Mutating a Nanobody Against the CID Domain of RPRD1A

The starting design was a 126-residue nanobody set against a mostly helical face of the CID domain of human Regulation of nuclear pre-mRNA domain-containing protein 1A (RPRD1A). All structures here were modelled, so every effect on binding is a prediction, not a measurement.

Target sequence: SAFSEAALEKKLSELSNSQQSVQTLSLWLIHHRKHSRPIVTVWERELRKAKPNRKLTFLYLANDVIQNSKRKGPEFTKDFAPVIVEAFKHVSSETDESCKKHLGRVLSIWEERSVYENDVLEQLKQALYGDK

Starting nanobody: QVQLVESGGGLVQAGGSLRLSCAASGLTSSIQSTAWFRRAPGKEREFVAAIQWDGGKTYYADSVKGRFTISRDHAKNTVSLQMNSLRPEDTAVYYCAATDFPPTYILTRVKDYDYWGQGTRVTVSA

Modelled complex:
């Protein structure tokens, strides 16, 4: 289907934490990867509006898009990079220890698979764990 | 809380077959994936196979590919591992594991799984 920011807003409002829901939206976003800049912008805006119990799912979506888009091109990896550290910090501060466990798993996977360079990974770890 | 109980282990001759079952109970609606791991004597747990609960996508370790089949019975909240052409090297305690983490890629590490069963022993004699 055609891309529009309104379509993305609606799809984000319907997003759930199931693998099928995350995968379905991720594939649609990757199909529209030429629009990665406005996609990331809408994603960040809607993340900030989302209820705390949905914010982790936004990061699951970003994770899926970043990792599965790599074989198609660098657009999402590059465009998420400037916003992803603050997004982790935002979600970590808005949620409980269970959320931090799941974000820690995302970082562990990103480190193992070299999703981002070490400087971004260290910033992400600081954003998640630095507030002792 | 999710509880996992394995069954179906036993003694079998090389070349034979066994079917393992993993029954899930508790907050099963949170489960995204179930996997089988195994621990051979003197070794660490290693990945065997996984299935996504949503959509049914499966993954296998190279050592079992073509011989083992993982499947899910949604109605009974069970995951099964059909093990064919068994070898003495398949001797291990087999563990069922589950995670609520929803990635669409392979989760093969022990630390990726939140819930674990107690294990069922499989012995393959020469």
């Amino acid at each position: 289907s055609a891309f529009s920011e309104a379509a993305l807003e609606k799809k984000l409002s319907e997003l759930s934490n199931s693998q099928q829901s995350v995968q379905t939206l991720s594939l649609w976003l990757i199909h529209h990867r030429k629009h990665s800049r406005p996609i990331v912008t809408v994603w960040e805006r809607e993340l900030r509006k989302a209820k705390p119990n949905r914010k982790l799912t936004f990061l699951y979506l970003a994770n899926d898009v970043i990792q599965n888009s790599k074989r198609k091109g660098p657009e999402f990896t590059k465009d998420f990079a400037p916003v992803i550290v603050e997004a982790f910090k935002h979600v970590s501060s808005e949620t409980d220890e269970s959320c931090k466990k799941h974000l820690g798993r995302v970082l562990s996977i990103w480190e193992e698979r070299s999703v981002y360079e070490n400087d971004v990974l260290e910033q992400l770890k600081q954003a998640l764990y630095g507030d002792k | 809380q999710v509880q996992l109980v394995e069954s179906g282990g036993g003694l079998v001759q090389a070349g034979g077959s066994l079917r393992l079952s993993c029954a899930a109970s508790g907050l099963t609606s949170s489960i995204q994936s179930t996997a089988w791991f195994r621990r051979a004597p003197g070794k660490e747990r290693e990945f065997v196979a996984a299935i996504q609960w949503d959509g049914g996508k499966t993954y296998y370790a190279d050592s079992v590919k073509g011989r083992f089949t993982i499947s899910r019975d949604h109605a009974k909240n069970t995951v099964s591992l059909q093990m064919n052409s068994l070898r003495p090297e398949d001797t291990a305690v087999y563990y069922c594991a589950a995670t609520d983490f929803p990635p669409t890629y392979i989760l093969t590490r022990v630390k990726d799984y939140d819930y674990w069963g107690q294990g069922t022993r499989v012995t393959v004699s020469a």

Numbering is sequential along each chain and follows no antibody scheme. The binder's CDR1 (Q32, S33) and CDR2 (Q52, D54) met target N17 to Q20, where a loop enters a helix. CDR3 supplied the rest of the interface. Its F101 and P102 lay against target Y60, its T104 and Y105 hydrogen-bonded along target N63 to N68, and its R109 and D114 formed salt bridges, the first with target E112 and the second with target K101 and R105. Each trial mutated the best design so far, called the incumbent.

1. Against the incumbent, Q52->W, Y105->F and R109->S likely tied on binding. Tryptophan extended the contact at 52 from target Q19 to Q23. Lacking a hydroxyl, F105 lost the hydrogen bonds to target N63 and Q67, while S109 gave up the salt bridge to target E112. Gains and losses may have cancelled, and the starting design stayed.

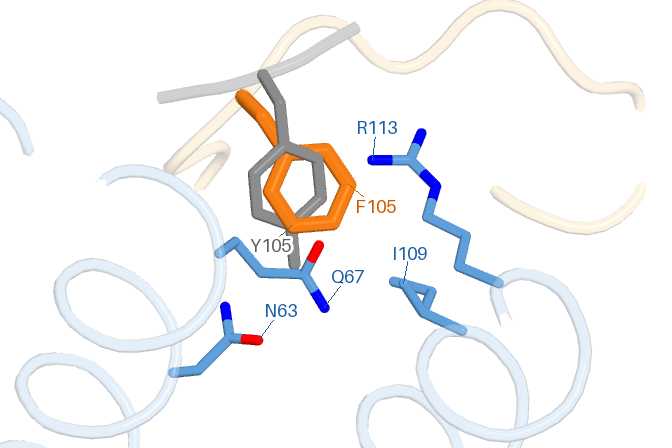
Y105->F beside target N63, Q67, I109 and R113, with the old side chain gray, the new one orange and target residues blue. Each close-up shows one of several predicted models, with close polar atoms joined by dashes; only those that persist from model to model count as bonds in the text.

2. With D54->N and Y105->Q, the predicted affinity stayed about where it was. Q105 preserved the hydrogen bonds to target N63 and Q67 but lost the ring's contact with target I109. N54 no longer bonded to the backbone of target Q20. These losses appeared tolerable, but neither mutation was kept.

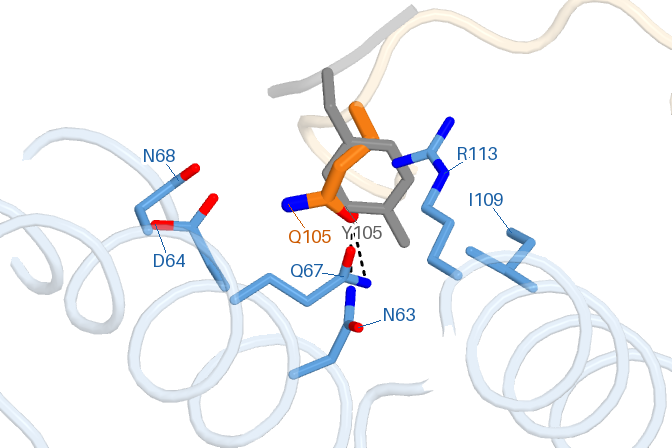
Y105->Q among target N63, Q67, I109 and R113.

3. For Q32->H, Q52->W and P102->L, the computed verdict was an improved binder. Leucine retained proline's contacts with target Q19 and Y60 and also reached S18 and V22, while W52 again added target Q23. H32 rested against target N17 without glutamine's hydrogen bonds. Broader burial of nonpolar surface plausibly outweighed that loss, although no mutation was tested alone. All three entered the incumbent.

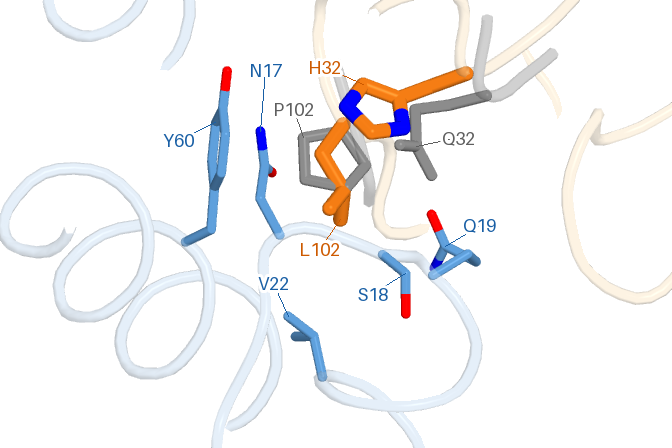
P102->L and Q32->H with target N17, S18, Q19, V22 and Y60.

4. Against the incumbent, G55->S and D100->K likely lost heavily on binding. D100 had hydrogen-bonded to target H102, which lysine only grazed. The mutation also brought positive charge toward target K101 and R105, a probable source of repulsion. S55 merely brushed target Q19, and the pair was discarded.

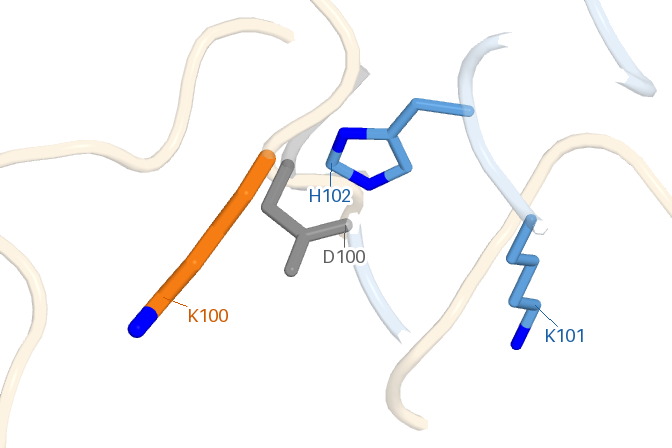
D100->K beside target K101 and H102.

5. With W52->T, T104->H and K111->R, the predicted affinity fell. The small threonine surrendered most of the indole's coverage of target Q19 and Q23. H104 contacted those two residues, but gave up the contacts T104 had made with target N63, D64 and Q67. R111 conserved the salt bridge to target E112, making it the least likely cause. The incumbent stood.

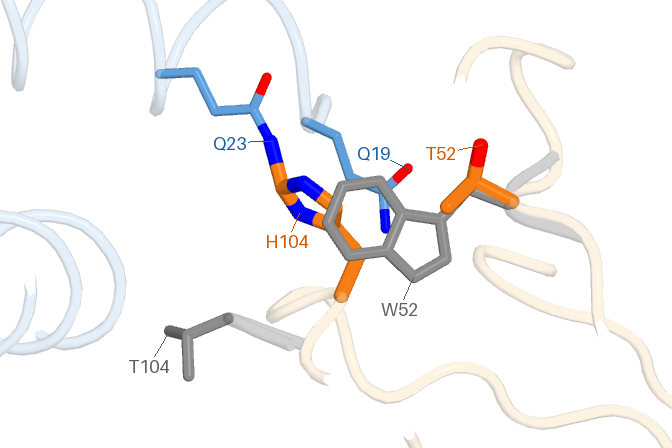
T104->H and W52->T near target Q19 and Q23, with the old binder laid onto the new pose.

6. The variant carrying L102->M and Y105->D was predicted to be an improved binder. Flexible methionine kept leucine's partners, added target N17 and made a backbone hydrogen bond to target Y60. Aspartate abandoned tyrosine's packing against target I109 and R113 and found no lasting partner, so the ring at 105 seemed dispensable. Both mutations were carried forward, their separate effects unresolved.

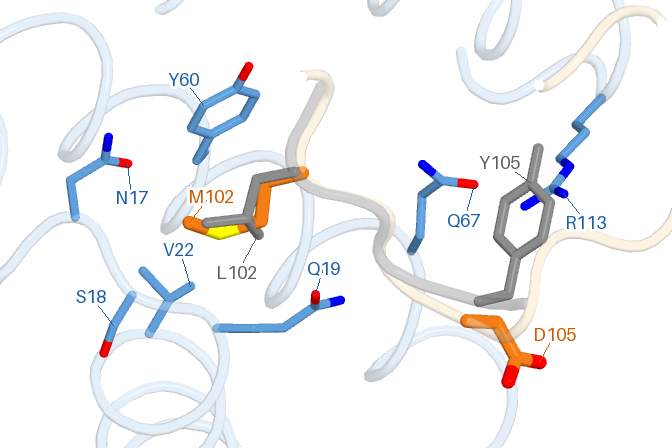
L102->M and Y105->D with target N17 to Q19, V22, Y60, Q67 and R113.

7. Against this new incumbent, G55->S and D100->K likely lost on binding. Here D100 had a salt bridge to target K101 as well as hydrogen bonds to target H102. Lysine exchanged these for a backbone hydrogen bond to target Y60, and S55 made no stable contact. The charge reversal again looked costly, and the pair was dropped.

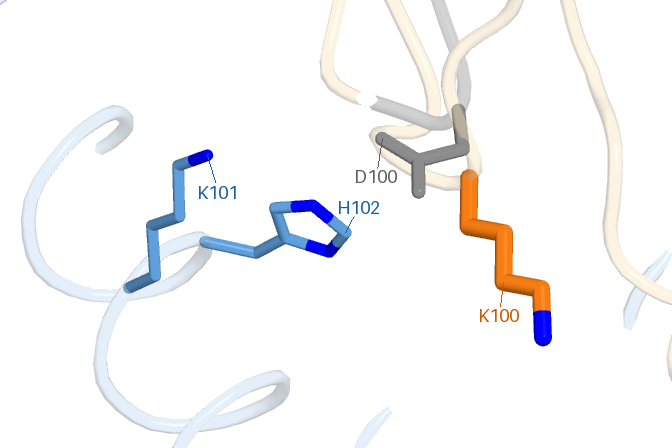
D100->K with target K101 and H102.

8. With G55->S, D100->K and M102->L, the modelled affinity fell. S55 now hydrogen-bonded to target Q19, and L102 kept all of methionine's partners except target N17. K100, however, again forfeited aspartate's bonds to target K101 and H102. Restoring leucine did not rescue the other two mutations, and the incumbent remained.

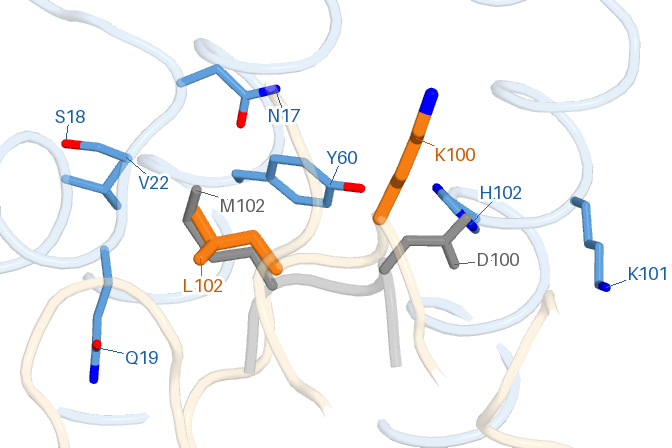
M102->L and D100->K with target N17 to Q19, V22, Y60, K101 and H102.

9. For M102->L, I106->E and R109->S, the computed verdict was a severely impaired binder. Leucine lost only target N17, and neither residue at 106 held a steady contact. The clearest casualty was the salt bridge from R109 to target E112. Yet R109->S had been part of a tie in trial 1, so the contacts did not fully explain so large a drop. Nothing was retained.

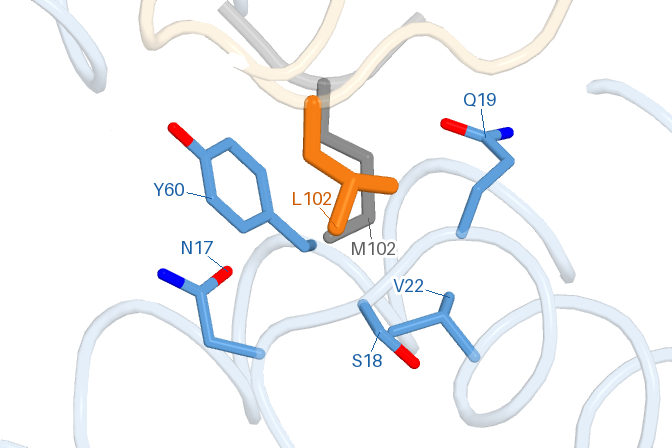
M102->L against target N17, S18, Q19, V22 and Y60.

10. Against the incumbent, M102->L, P103->F and I106->E likely won on binding by a slight margin. F103 kept the backbone hydrogen bond to target Q19 and laid its ring against target N63 and I109, while E106 remained without a partner. This variant differed from the previous one only in having F103 and keeping R109, which suggested that one or both mattered. It became the incumbent.

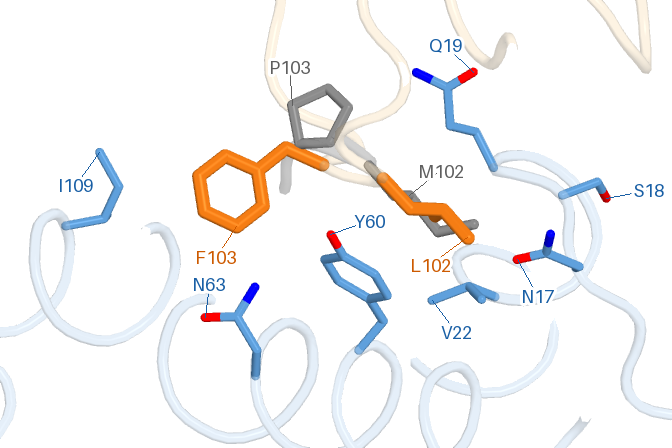
M102->L and P103->F with target N17 to Q19, V22, Y60, N63 and I109.

11. With H32->N, L102->Q and D105->Q, the predicted affinity fell sharply. Q102 hydrogen-bonded to the backbone of target N17 and S18 but lost the nonpolar target V22. D105, which by now had a salt bridge to target R113, gave way to neutral hydrogen bonding, and N32 scarcely reached the target. The new polar bonds apparently could not replace packing and charge pairing, so the incumbent held.

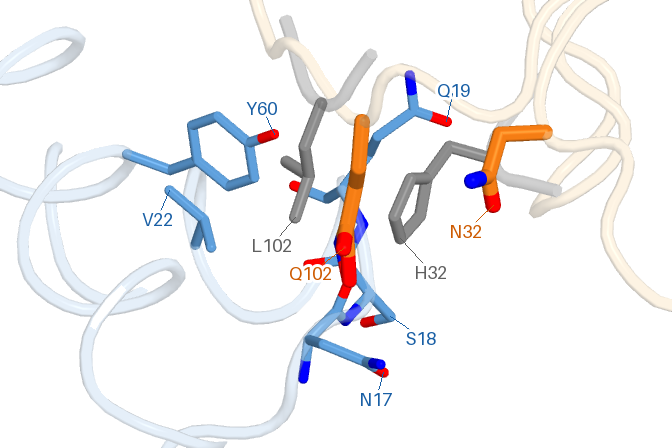
L102->Q and H32->N with target N17, S18, Q19, V22 and Y60.

12. The variant carrying W52->N, L102->P and F103->S was modelled as a much poorer binder. N52 lost target Q20 and Q23, P102 withdrew from target N17 to Q19 and V22, and S103 lost target I109. The whole binder shifted, as might be expected when three bulky supports shrink at once. The variant was set aside.

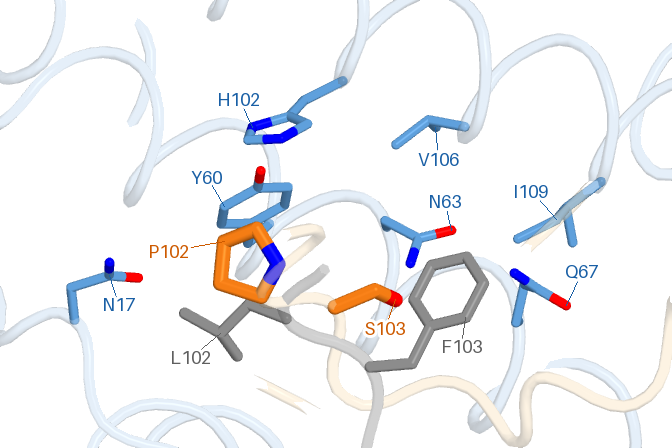
L102->P and F103->S with target N17, Y60, N63, H102 and I109.

13. Against the incumbent, H32->Q and L102->P likely lost narrowly on binding. Both restored starting residues. Proline fell short of target S18 and V22, while glutamine regained its hydrogen bonds to the backbone of target N17 and Q19. Those bonds, with W52 and F103 still present, may explain why this loss was milder than in trial 12. Neither reversion was kept.

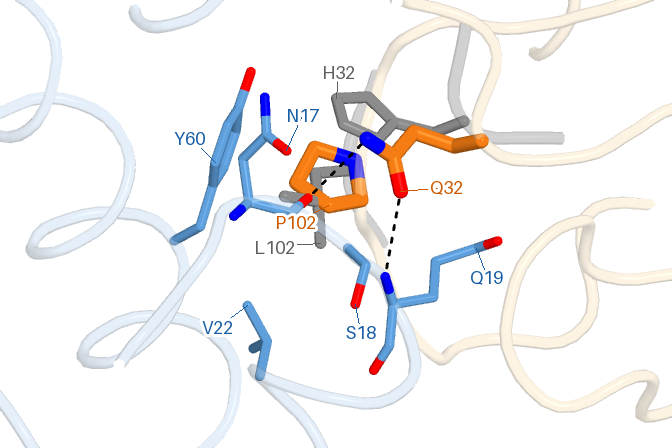
L102->P and H32->Q with target N17, S18, Q19, V22 and Y60.

14. With W52->T, D54->S and D100->Q, the computed affinity fell steeply. T52 held only target Q19, and S54 lost the hydrogen bond to target S18. Neutral Q100 could not form the salt bridge to target K101 and only skimmed target H102. Two separate patches lost contacts together, so the cost could not be apportioned. The incumbent was unchanged.

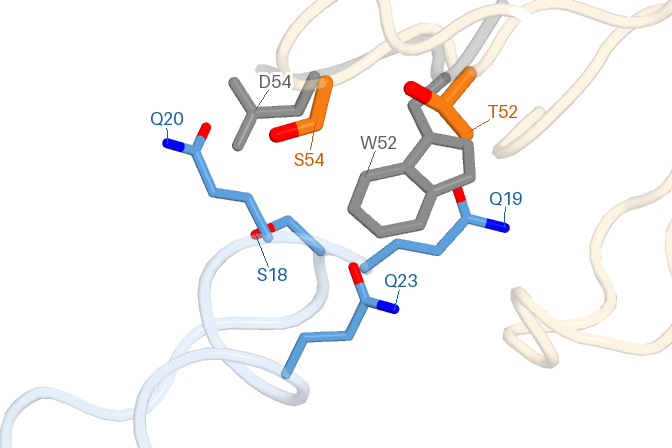
W52->T and D54->S beside target S18, Q19, Q20 and Q23.

15. For H32->T, D100->Y and Y115->H, the predicted verdict was an impaired binder. Y100 still leaned on target H102 but lacked the charge to pair with target K101, suggesting that bulk was no substitute for a carboxylate. T32 lost target N17, and H115 gave up only a marginal contact with target K101. None was adopted.

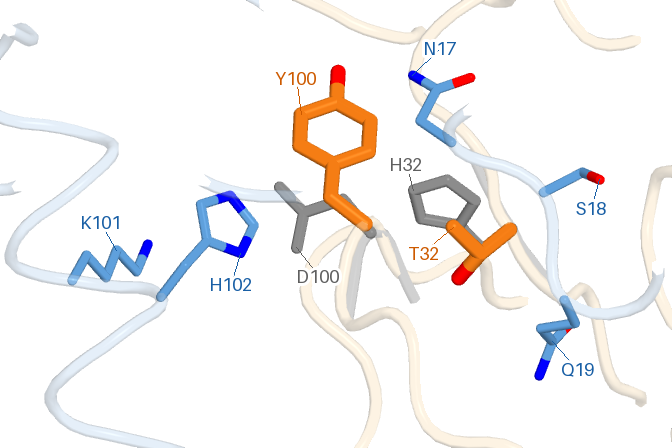
D100->Y and H32->T with target N17 to Q19, K101 and H102.

16. Against the incumbent, H32->T, W52->Y and D105->E likely lost on binding by a wide margin. E105 preserved the salt bridge to target R113, which pointed toward the other mutations. T32 made no lasting contact, and Y52 reached target Q19 but not Q20 or Q23. A single aromatic ring seemed too small to span that patch, and the incumbent stayed.

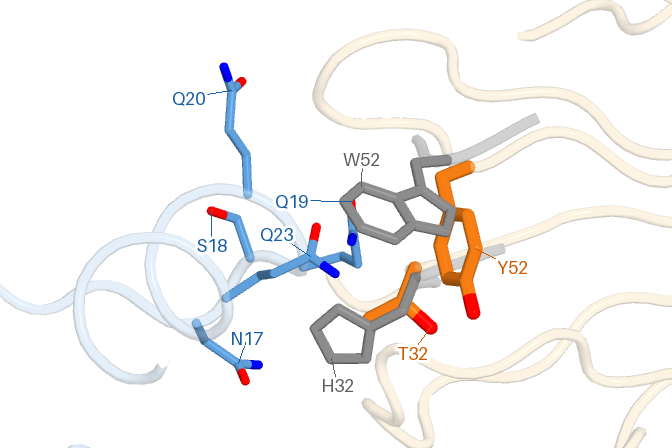
W52->Y and H32->T with target N17 to Q20 and Q23.

17. With F101->Y and Y115->D, the predicted affinity rose. The ring at 101 left target Y60 and V106 for target K101 and H102, more polar neighbours that may suit tyrosine, while keeping target R105. Binder F103 picked up the contact with target Y60. D115 had no steady partner, though its charge may have complemented this basic patch from a distance. Both mutations joined the incumbent.

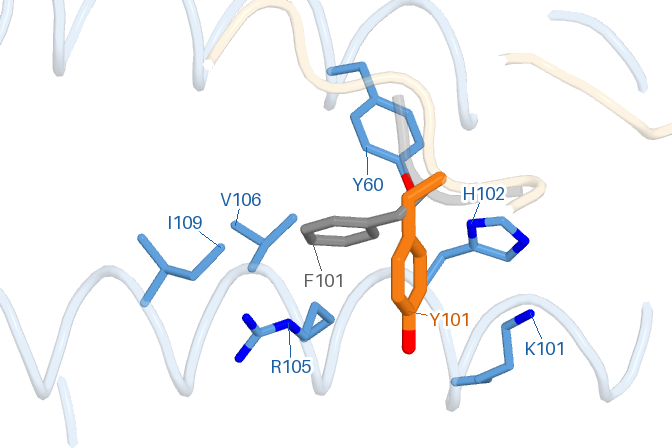
F101->Y among target Y60, K101, H102, R105, V106 and I109.

18. The variant carrying H32->L, L102->W and D114->Y was predicted to be a severely impaired binder and was rejected. It could not be placed reliably on the target, so its contacts offered no explanation. On chemical grounds, tryptophan may have overfilled the space by target V22 and Y60, while the other mutations removed the groups that had bonded to target N17 and K101.

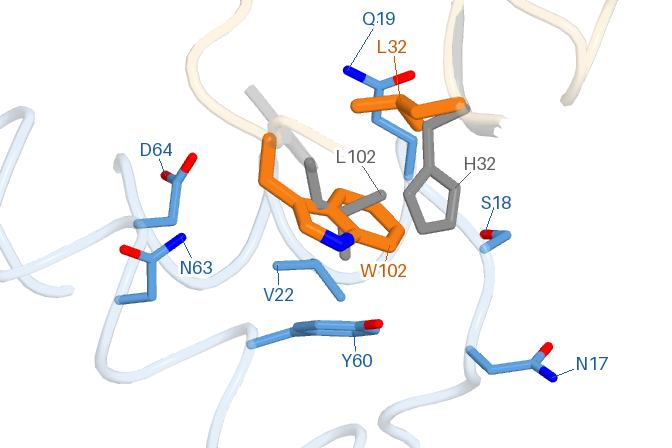
L102->W and H32->L near target N17 to Q19, V22 and Y60, with the old binder laid onto the new pose.

The best design was that of trial 17, predicted to bind far better than the start. It carried Q32->H, Q52->W, F101->Y, P102->L, P103->F, Y105->D, I106->E and Y115->D, and its interface was modelled with confidence.

Final nanobody: QVQLVESGGGLVQAGGSLRLSCAASGLTSSIHSTAWFRRAPGKEREFVAAIWWDGGKTYYADSVKGRFTISRDHAKNTVSLQMNSLRPEDTAVYYCAATDYLFTDELTRVKDYDDWGQGTRVTVSA

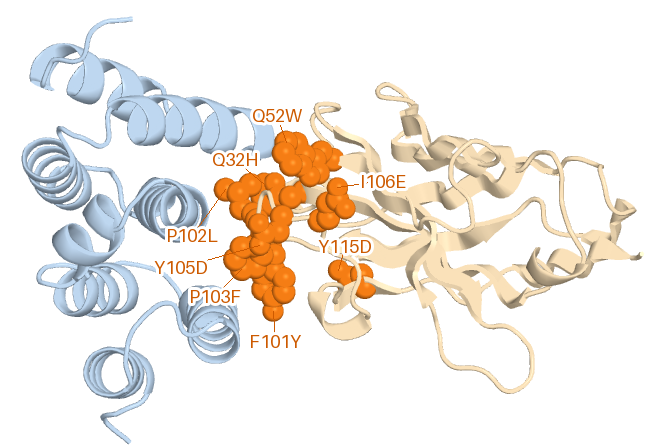
The final complex, with the target pale blue, the binder pale orange and side chains that differ from the start as orange spheres.

For this target, the predictions favored a well-packed centre bordered by matched charges, although every mutation was judged in company with others. The preferred centre had tryptophan at binder position 52 across target Q19, Q20 and Q23, and leucine or methionine at 102 reaching target V22 and Y60. Aromatic rings at 101 and 103 covered the target helix from K101 to I109, and histidine at 32 met target N17.

Around that centre, the predictions favored aspartate at binder position 54 for the target backbone at Q19 and Q20, and aspartates at 100, 112 and 114 for the patch formed by target K101, H102 and R105. Binder D105 paired with target R113, and binder R109 with target E112. The changes to avoid were those found in variants with weaker predicted binding: shrinking W52, removing or reversing the charge of D100, putting proline, glutamine or tryptophan at 102 and, less consistently, giving up R109.